User: The target is L-rhamnose mutarotase from Sphingobacterium.

Target sequence: MDIITRKIGNVQKQHHQIVKRYCLILDLIDEKHLINEYISAHSEKNHWKEIRRGLREIGILEMEIYVYGNRLVMIVETGLDFDWEVAFSKLETLPRQVEWETKMSFFQRTKGERPDEKWLMMDRIFHLYDSEAL

Starting nanobody, numbered sequentially along the chain: QVQLQESGGGLVQPGGSLRLSCAASGSVTDDMMMGWYRQPPGKQREWVATILGDGTTYYADSVKGRFAISRDNAKNTVYLQMNDLKPEDTAVYYCNARDPDVDSWGQGTQVTVSS

This is the structural model for those sequences.
Amino acid sequence: MDIITRKIGNVQKQHHQIVKRYCLILDLIDEKHLINEYISAHSEKNHWKEIRRGLREIGILEMEIYVYGNRLVMIVETGLDFDWEVAFSKLETLPRQVEWETKMSFFQRTKGERPDEKWLMMDRIFHLYDSEAL
Amino acid sequence: QVQLQESGGGLVQPGGSLRLSCAASGSVTDDMMMGWYRQPPGKQREWVATILGDGTTYYADSVKGRFAISRDNAKNTVYLQMNDLKPEDTAVYYCNARDPDVDSWGQGTQVTVSS
């Protein structure tokens, strides 16, 4: 494992609208093999196609999950009129979403609760542009 | 709390088989994650196998194809079938039960693989 890591960004999809960004955290059970299985389940090879389809159907424009140690950070982008609670309630009715959440809950340090209850919203403490520059 | 009791350990010849059992009692639920770990002589405890509440299983590379974890939720019991045992499998084997509020361990059962 290298101590010095190059800073390499992730290419982002461009959205032709003003977006809101949500940043949330969730801890995994702090066991290396469980963390590795969680990461593997989210890979393009292993991810369930129904999950991506459902997320896009409820109006999510972008979703990324990052991991450091056992902590996840989830970045979500939506349009300005997106209502989180309404959208995620609809998500529960879509194919395989509850099944996926139940399976993911085995790896998480939170109870197998609804997605909007286990991911915690982070505060943004710095923004490069002030309100007048937007 | 959850209490765990392992059984089924013993002395076995290389190439032999053993089946370990782990009986769970107390506030155990069917959706708990159950697992087996082992501590070889003079070494740190290492992960062996995990079974999720939905029956999905995972194995350490060193035991894949030789060991099988299973559970009987009606009996709150988890098993580890160990086949083609090798001297390096010699260890105390521990059962673990886990969910967000629980992380319980048994007292262990000795497995010795020796000619």

All structures and binding outcomes here are computational predictions, and none comes from an assay.

Summarise the predicted binding consequence of the M34Y variant.

Advisor: Enhanced binding is predicted, making this the current lead. Binder residue 34, in CDR1, has no stable contact with the target as either methionine or tyrosine, so the contacts don't explain the gain.

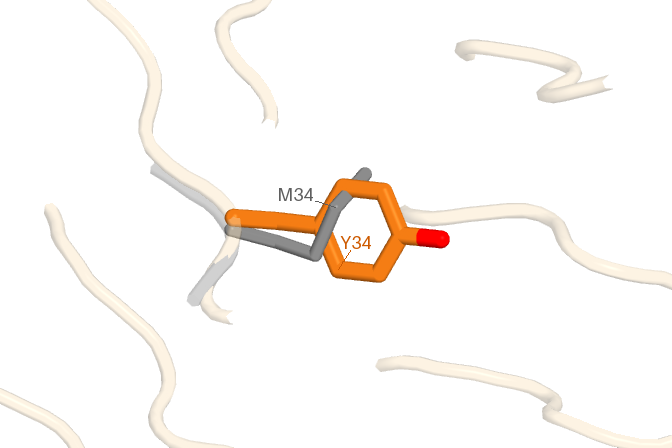
M34Y, with no target residue near enough to draw; close-ups show old side chains in gray, new ones in orange and target residues in blue. Only one of the repeated predictions is pictured each time, with dashes for its possible hydrogen bonds; a bond that most other predictions lack is treated as absent in the text.

User: With M33L, does the binder become less sticky?

Advisor: Yes, less sticky in the prediction. Met33 in CDR1 rests against the target's Leu34 and Phe106, while the leucine variant has no reliable pose. Methionine's flexible, unbranched chain may fit this hydrophobic patch better.

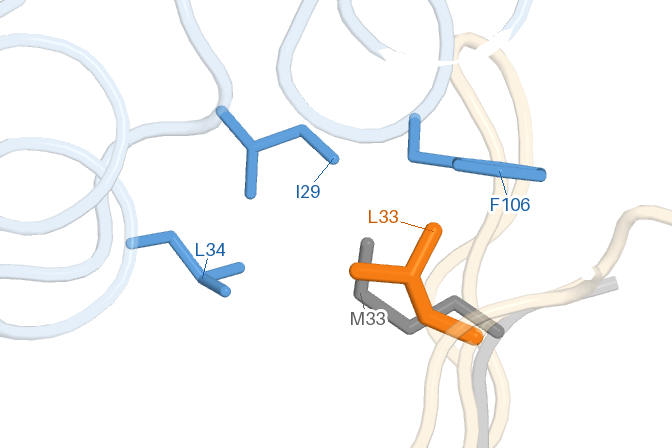
M33L beside target Ile29, Leu34 and Phe106.

User: Tighter or looser binding after G53A?

Advisor: Looser, as modelled. Gly53 in CDR2 only grazes the target's Phe106, and alanine's methyl group sits against it. That added contact doesn't explain the loss, and the swap is dropped.

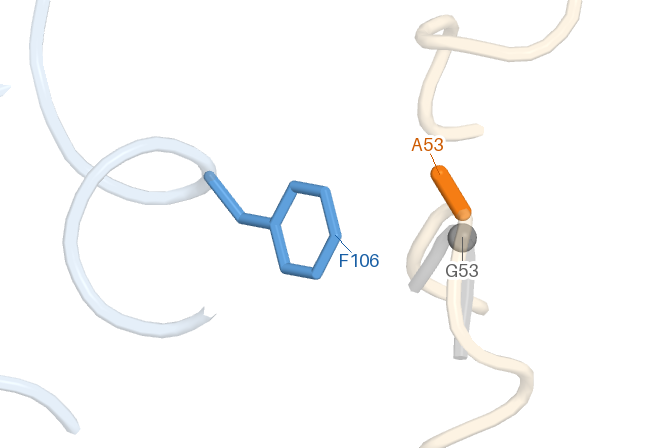
G53A beside target Phe106.

User: Summarise the effect of M33W with R98L.

Advisor: Greatly reduced predicted binding, with no dependable pose. Tryptophan adds bulk where Met33 meets the target's Leu34 and Phe106. Arg98 in CDR3 lies against the target's Ile29 and Glu31 and forms a salt bridge with the latter, which leucine cannot do. Either swap could be responsible.

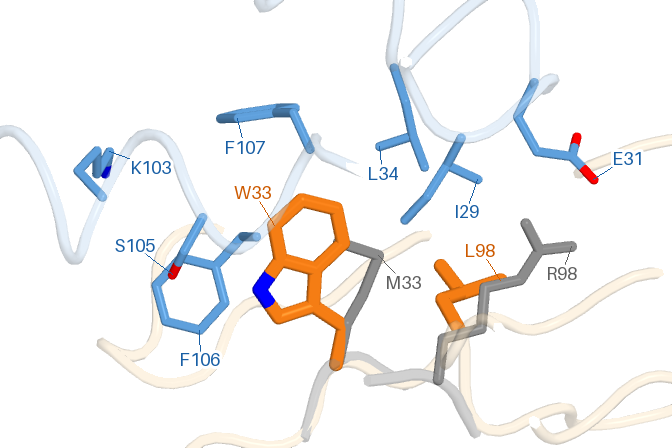
M33W and R98L overlaid on the lead's pose, near target Ile29, Glu31, Leu34 and Phe106.

User: Do D31I and D99G together make it less sticky?

Advisor: No, it is predicted to be far stickier, and both swaps enter the current lead. The binder's Asp31 in CDR1 only brushes the target's Phe106. Ile31 has no lasting contact, nor does either residue at CDR3 position 99. However, the binder's Met32 now settles against Phe106. Removing two negative charges or adding glycine's flexibility may let the loops rearrange, but neither swap can be credited alone.

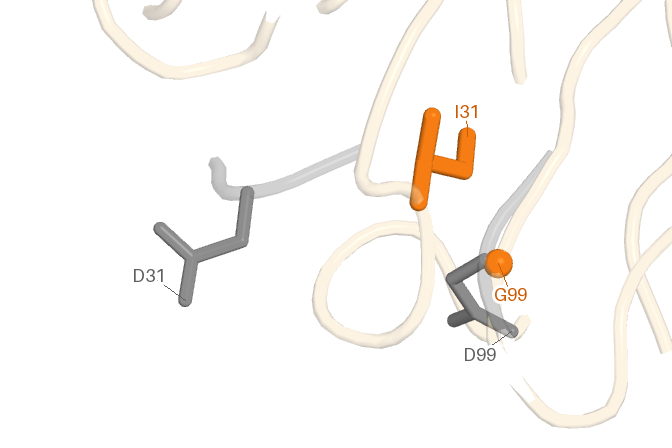
D31I and D99G, with the earlier binder overlaid on the variant's pose and no target residue near enough to draw.

User: Tighter or looser after R98N?

Advisor: Much looser, by prediction, and the pose becomes uncertain. Asparagine is short and neutral, so it probably replaces neither arginine's salt bridge to the target's Glu31 nor its packing against Ile29.

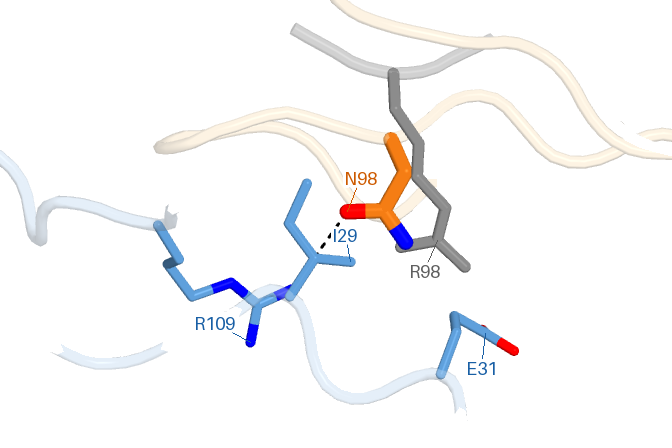
R98N near target Ile29, Glu31 and Arg109.

User: What is the binding consequence of L52F with Y58W?

Advisor: Sharply reduced binding is predicted, without a trustworthy pose. In CDR2, Leu52 touches the target's Phe106, and Tyr58 lies against its Glu37 and Phe107. Both swaps enlarge side chains already in contact, so crowding is plausible at either site.

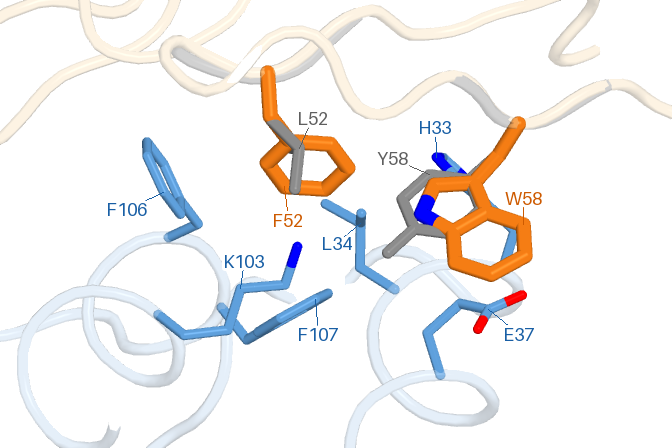
L52F and Y58W overlaid on the lead's pose, near target Glu37, Phe106 and Phe107.

User: Is the R98Y variant less sticky?

Advisor: Yes, far less in the model, which finds no convincing pose. Tyrosine offers size and a hydrogen-bonding hydroxyl, but no positive charge to pair with the target's Glu31. Size apparently cannot stand in for that charge.

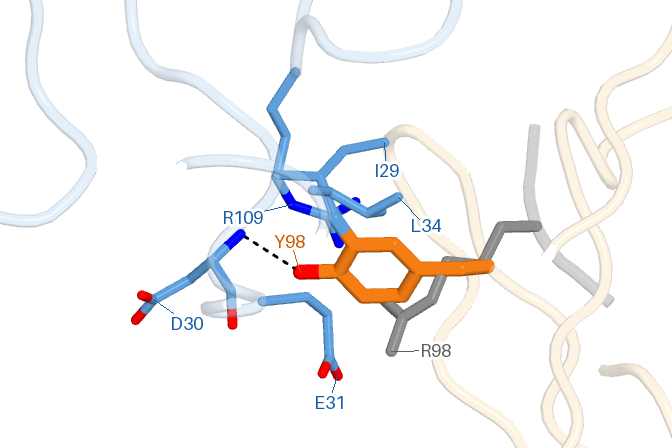
R98Y near target Ile29, Asp30 and Glu31.

User: Tighter or looser after Y34F with R98L?

Advisor: Looser, in the prediction. Leu98 only skims the target's Ile29, and the packing and salt bridge with Glu31 are gone. Binder position 34 stays clear of the target with either ring. The lost arginine contacts are the visible change, though Y34F may also contribute.

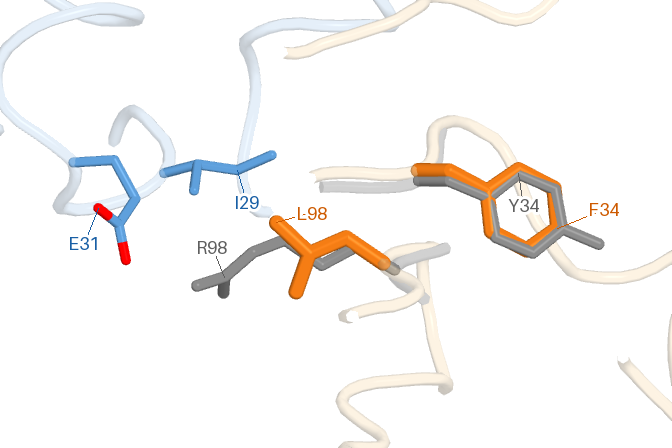
Y34F and R98L, with target Ile29 and Glu31.

User: Summarise what R98V does to binding.

Advisor: Predicted binding falls steeply, and no pose is well supported. Valine is short, branched and uncharged. Like the other replacements for Arg98, it cannot form the salt bridge with the target's Glu31, which looks like an anchor.

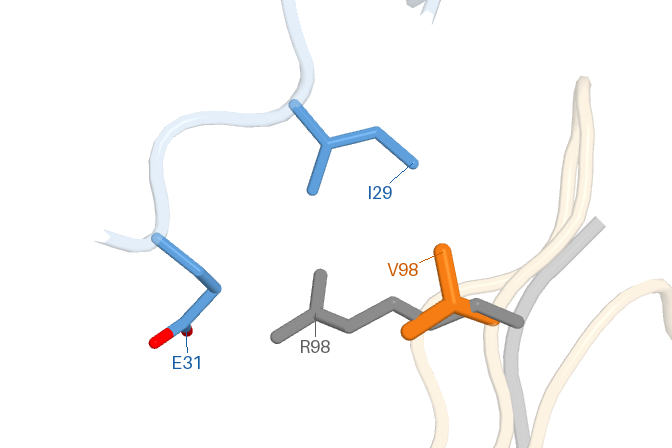
R98V near target Ile29 and Glu31.

User: Does G53A make the current lead, with Ile31 and Gly99, less sticky?

Advisor: No, it is predicted to be about equally sticky, so Gly53 stays. Alanine again turns a glancing touch on the target's Phe106 into packing, without a benefit. The swap hurt the earlier lead, so its effect seems to depend on the surrounding sequence.

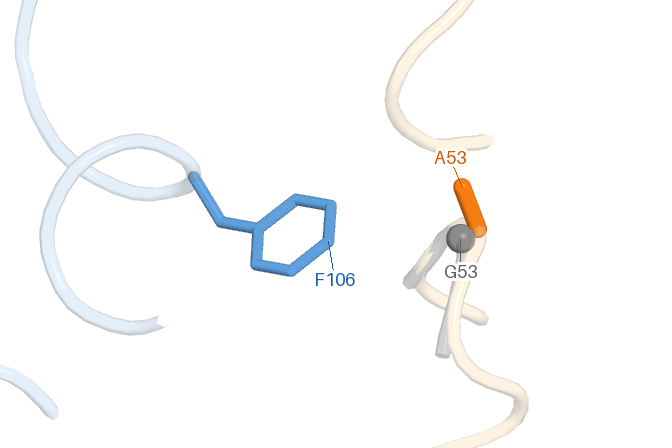
G53A next to target Phe106.

User: Tighter or looser after L52V with Y58F?

Advisor: Far looser, as computed, with no credible pose. Valine shortens the side chain that reaches the target's Phe106, and phenylalanine removes the hydroxyl from the ring beside its Glu37 and Phe107. Shrinking this pair fares as poorly as enlarging it, which suggests a close fit at one or both positions.

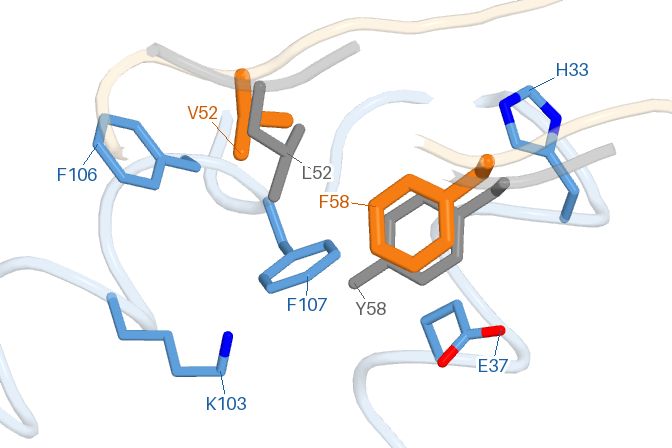
L52V and Y58F near target Glu37, Phe106 and Phe107.

User: What is the consequence of L52S with D54Y?

Advisor: Greatly reduced binding is expected, and the pose is unresolved. Serine gives up Leu52's hydrophobic surface against the target's Phe106. Asp54, also in CDR2, touches that ring and forms a salt bridge with the target's Lys103, which tyrosine cannot keep. Either loss could matter.

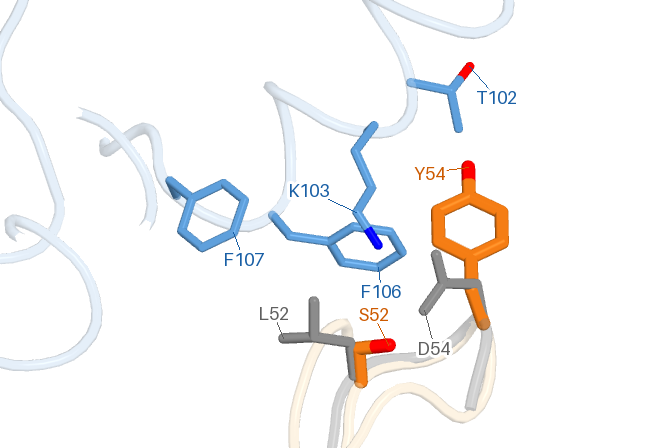
L52S and D54Y overlaid on the lead's pose, near target Lys103, Phe106 and Phe107.

User: With M33W and L52F, is the binder less sticky?

Advisor: Yes, much less in the prediction. Both new rings touch the target's Phe106, but the binder sits differently, and position 33 loses the target's Leu34. The original arrangement may lack room for the added bulk.

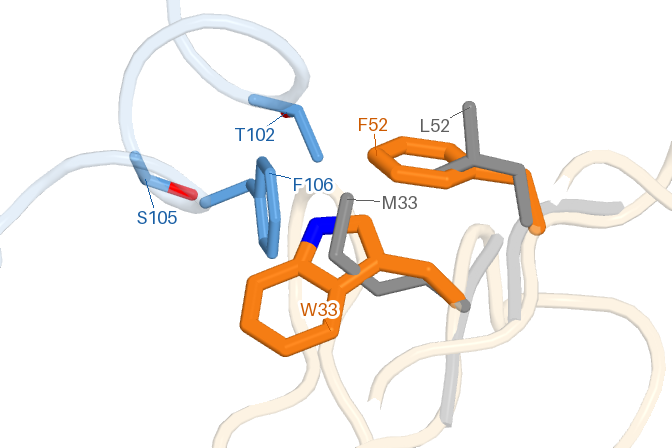
M33W and L52F near target Thr102, Ser105 and Phe106, with the lead overlaid on the variant's pose.

User: Tighter or looser after Y34F with G99D?

Advisor: Looser, as modelled. Neither binder position holds a contact with the target before or after, but Met32 comes away from the target's Phe106. That contact appeared when Gly99 arrived and vanishes when aspartate returns, hinting that glycine supports it. The accompanying Y34F leaves this unproven.

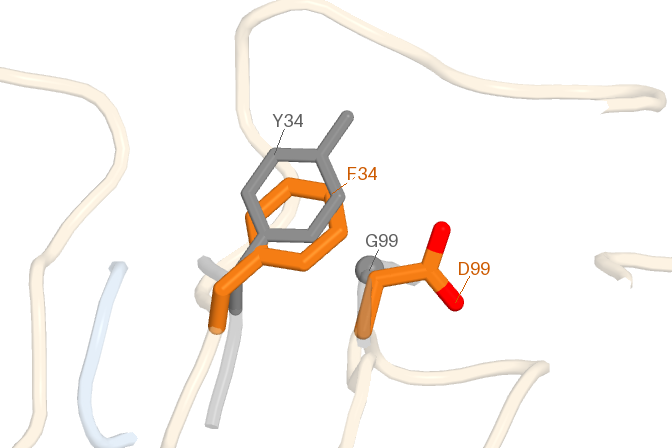
Y34F and G99D, with no target residue near enough to draw.

User: Summarise the effect of D54E.

Advisor: Strongly reduced predicted binding. Glutamate keeps the salt bridge to the target's Lys103 and the contact with Phe106, but the binder's Thr56 loses its hydrogen bond to Lys103. The extra methylene may shift the lysine or the loop, so length seems to matter as well as charge.

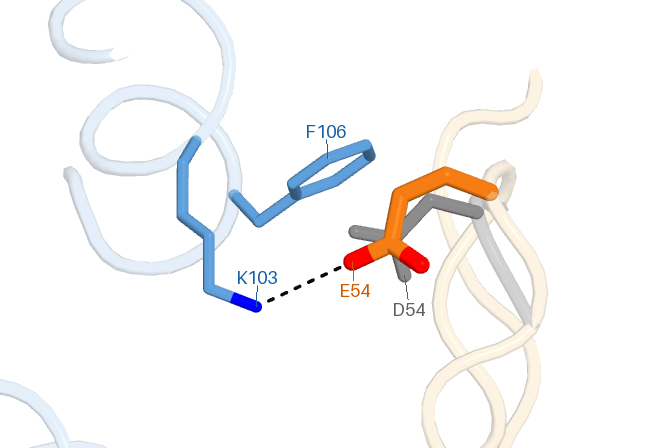
D54E beside target Lys103 and Phe106.

User: Do G53A and T57I together make it less sticky?

Advisor: No, it is predicted to become stickier, and both swaps join the current lead. Ala53 presses against the target's Phe106, which glycine hardly reaches. CDR2 position 57 has no persistent target contact as threonine or isoleucine. Since G53A alone makes little difference in this background, Ile57 probably helps, by itself or with Ala53, though the contacts don't show how.

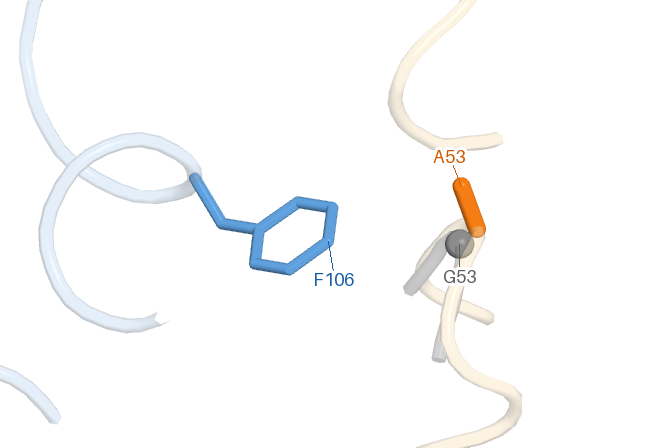
The G53A swap of this pair, beside target Phe106.

User: Tighter or looser after L52I?

Advisor: Much looser, by prediction, so Leu52 stays. Isoleucine keeps the target's Phe106 and adds Phe107, but the binder's Tyr58 loses Phe107 and Thr56 loses its hydrogen bond to Lys103. Branching closer to the backbone may displace these CDR2 neighbours, costing more than the new contact gains.

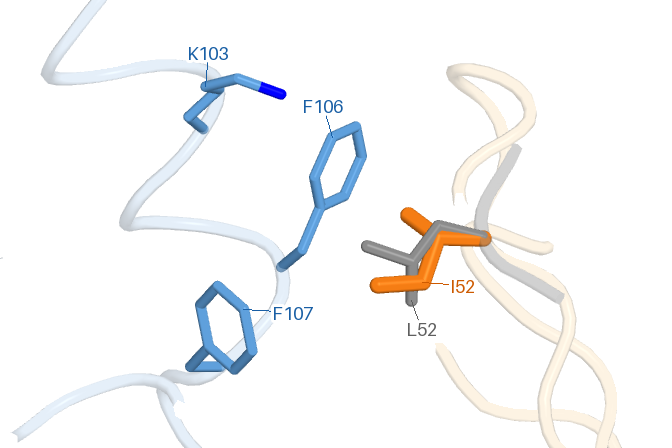
L52I near target Lys103, Phe106 and Phe107.

User: Which design comes out best, and what does this target want from a binder?

Advisor: The best carries D31I, M34Y, G53A, T57I and D99G. It has a confidently modelled interface and is predicted to bind far better than the start.

Final sequence: QVQLQESGGGLVQPGGSLRLSCAASGSVTDIMMYGWYRQPPGKQREWVATILADGTIYYADSVKGRFAISRDNAKNTVYLQMNDLKPEDTAVYYCNARGPDVDSWGQGTQVTVSS

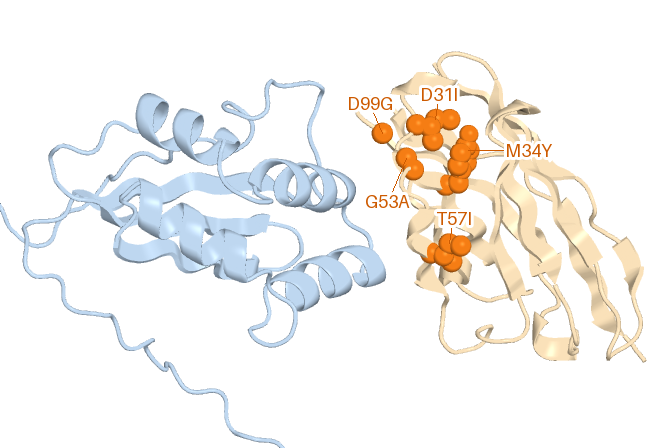
The final complex, with the target in pale blue, the binder in pale orange and side chains that differ from the start as orange spheres.

The predictions favor a closely fitted, largely hydrophobic surface around the target's helical Phe106, supplied by the binder's Met32, Met33, Leu52 and Ala53. Met33 also reaches the target's Leu34, while Tyr58 covers its Glu37 and Phe107.

They also favor two salt bridges: a long, positive Arg98 for the target's Glu31, and a short, negative Asp54 for its Lys103, backed by a hydrogen bond from Thr56. In the final model, the binder's Trp47 and Thr50 hydrogen-bond to the target's His33, and its Tyr37 to Glu31, though no variant tests these residues.

Away from direct contact, the predictions favor Tyr34, Ile31 together with Gly99, and Ile57 alongside Ala53, perhaps because they shape the binder's loops. They disfavor uncharged residues at 98, a longer acid at 54, and changes of size or branching at 33 and 52. Tyr58 is best kept too, although it only ever changes together with Leu52.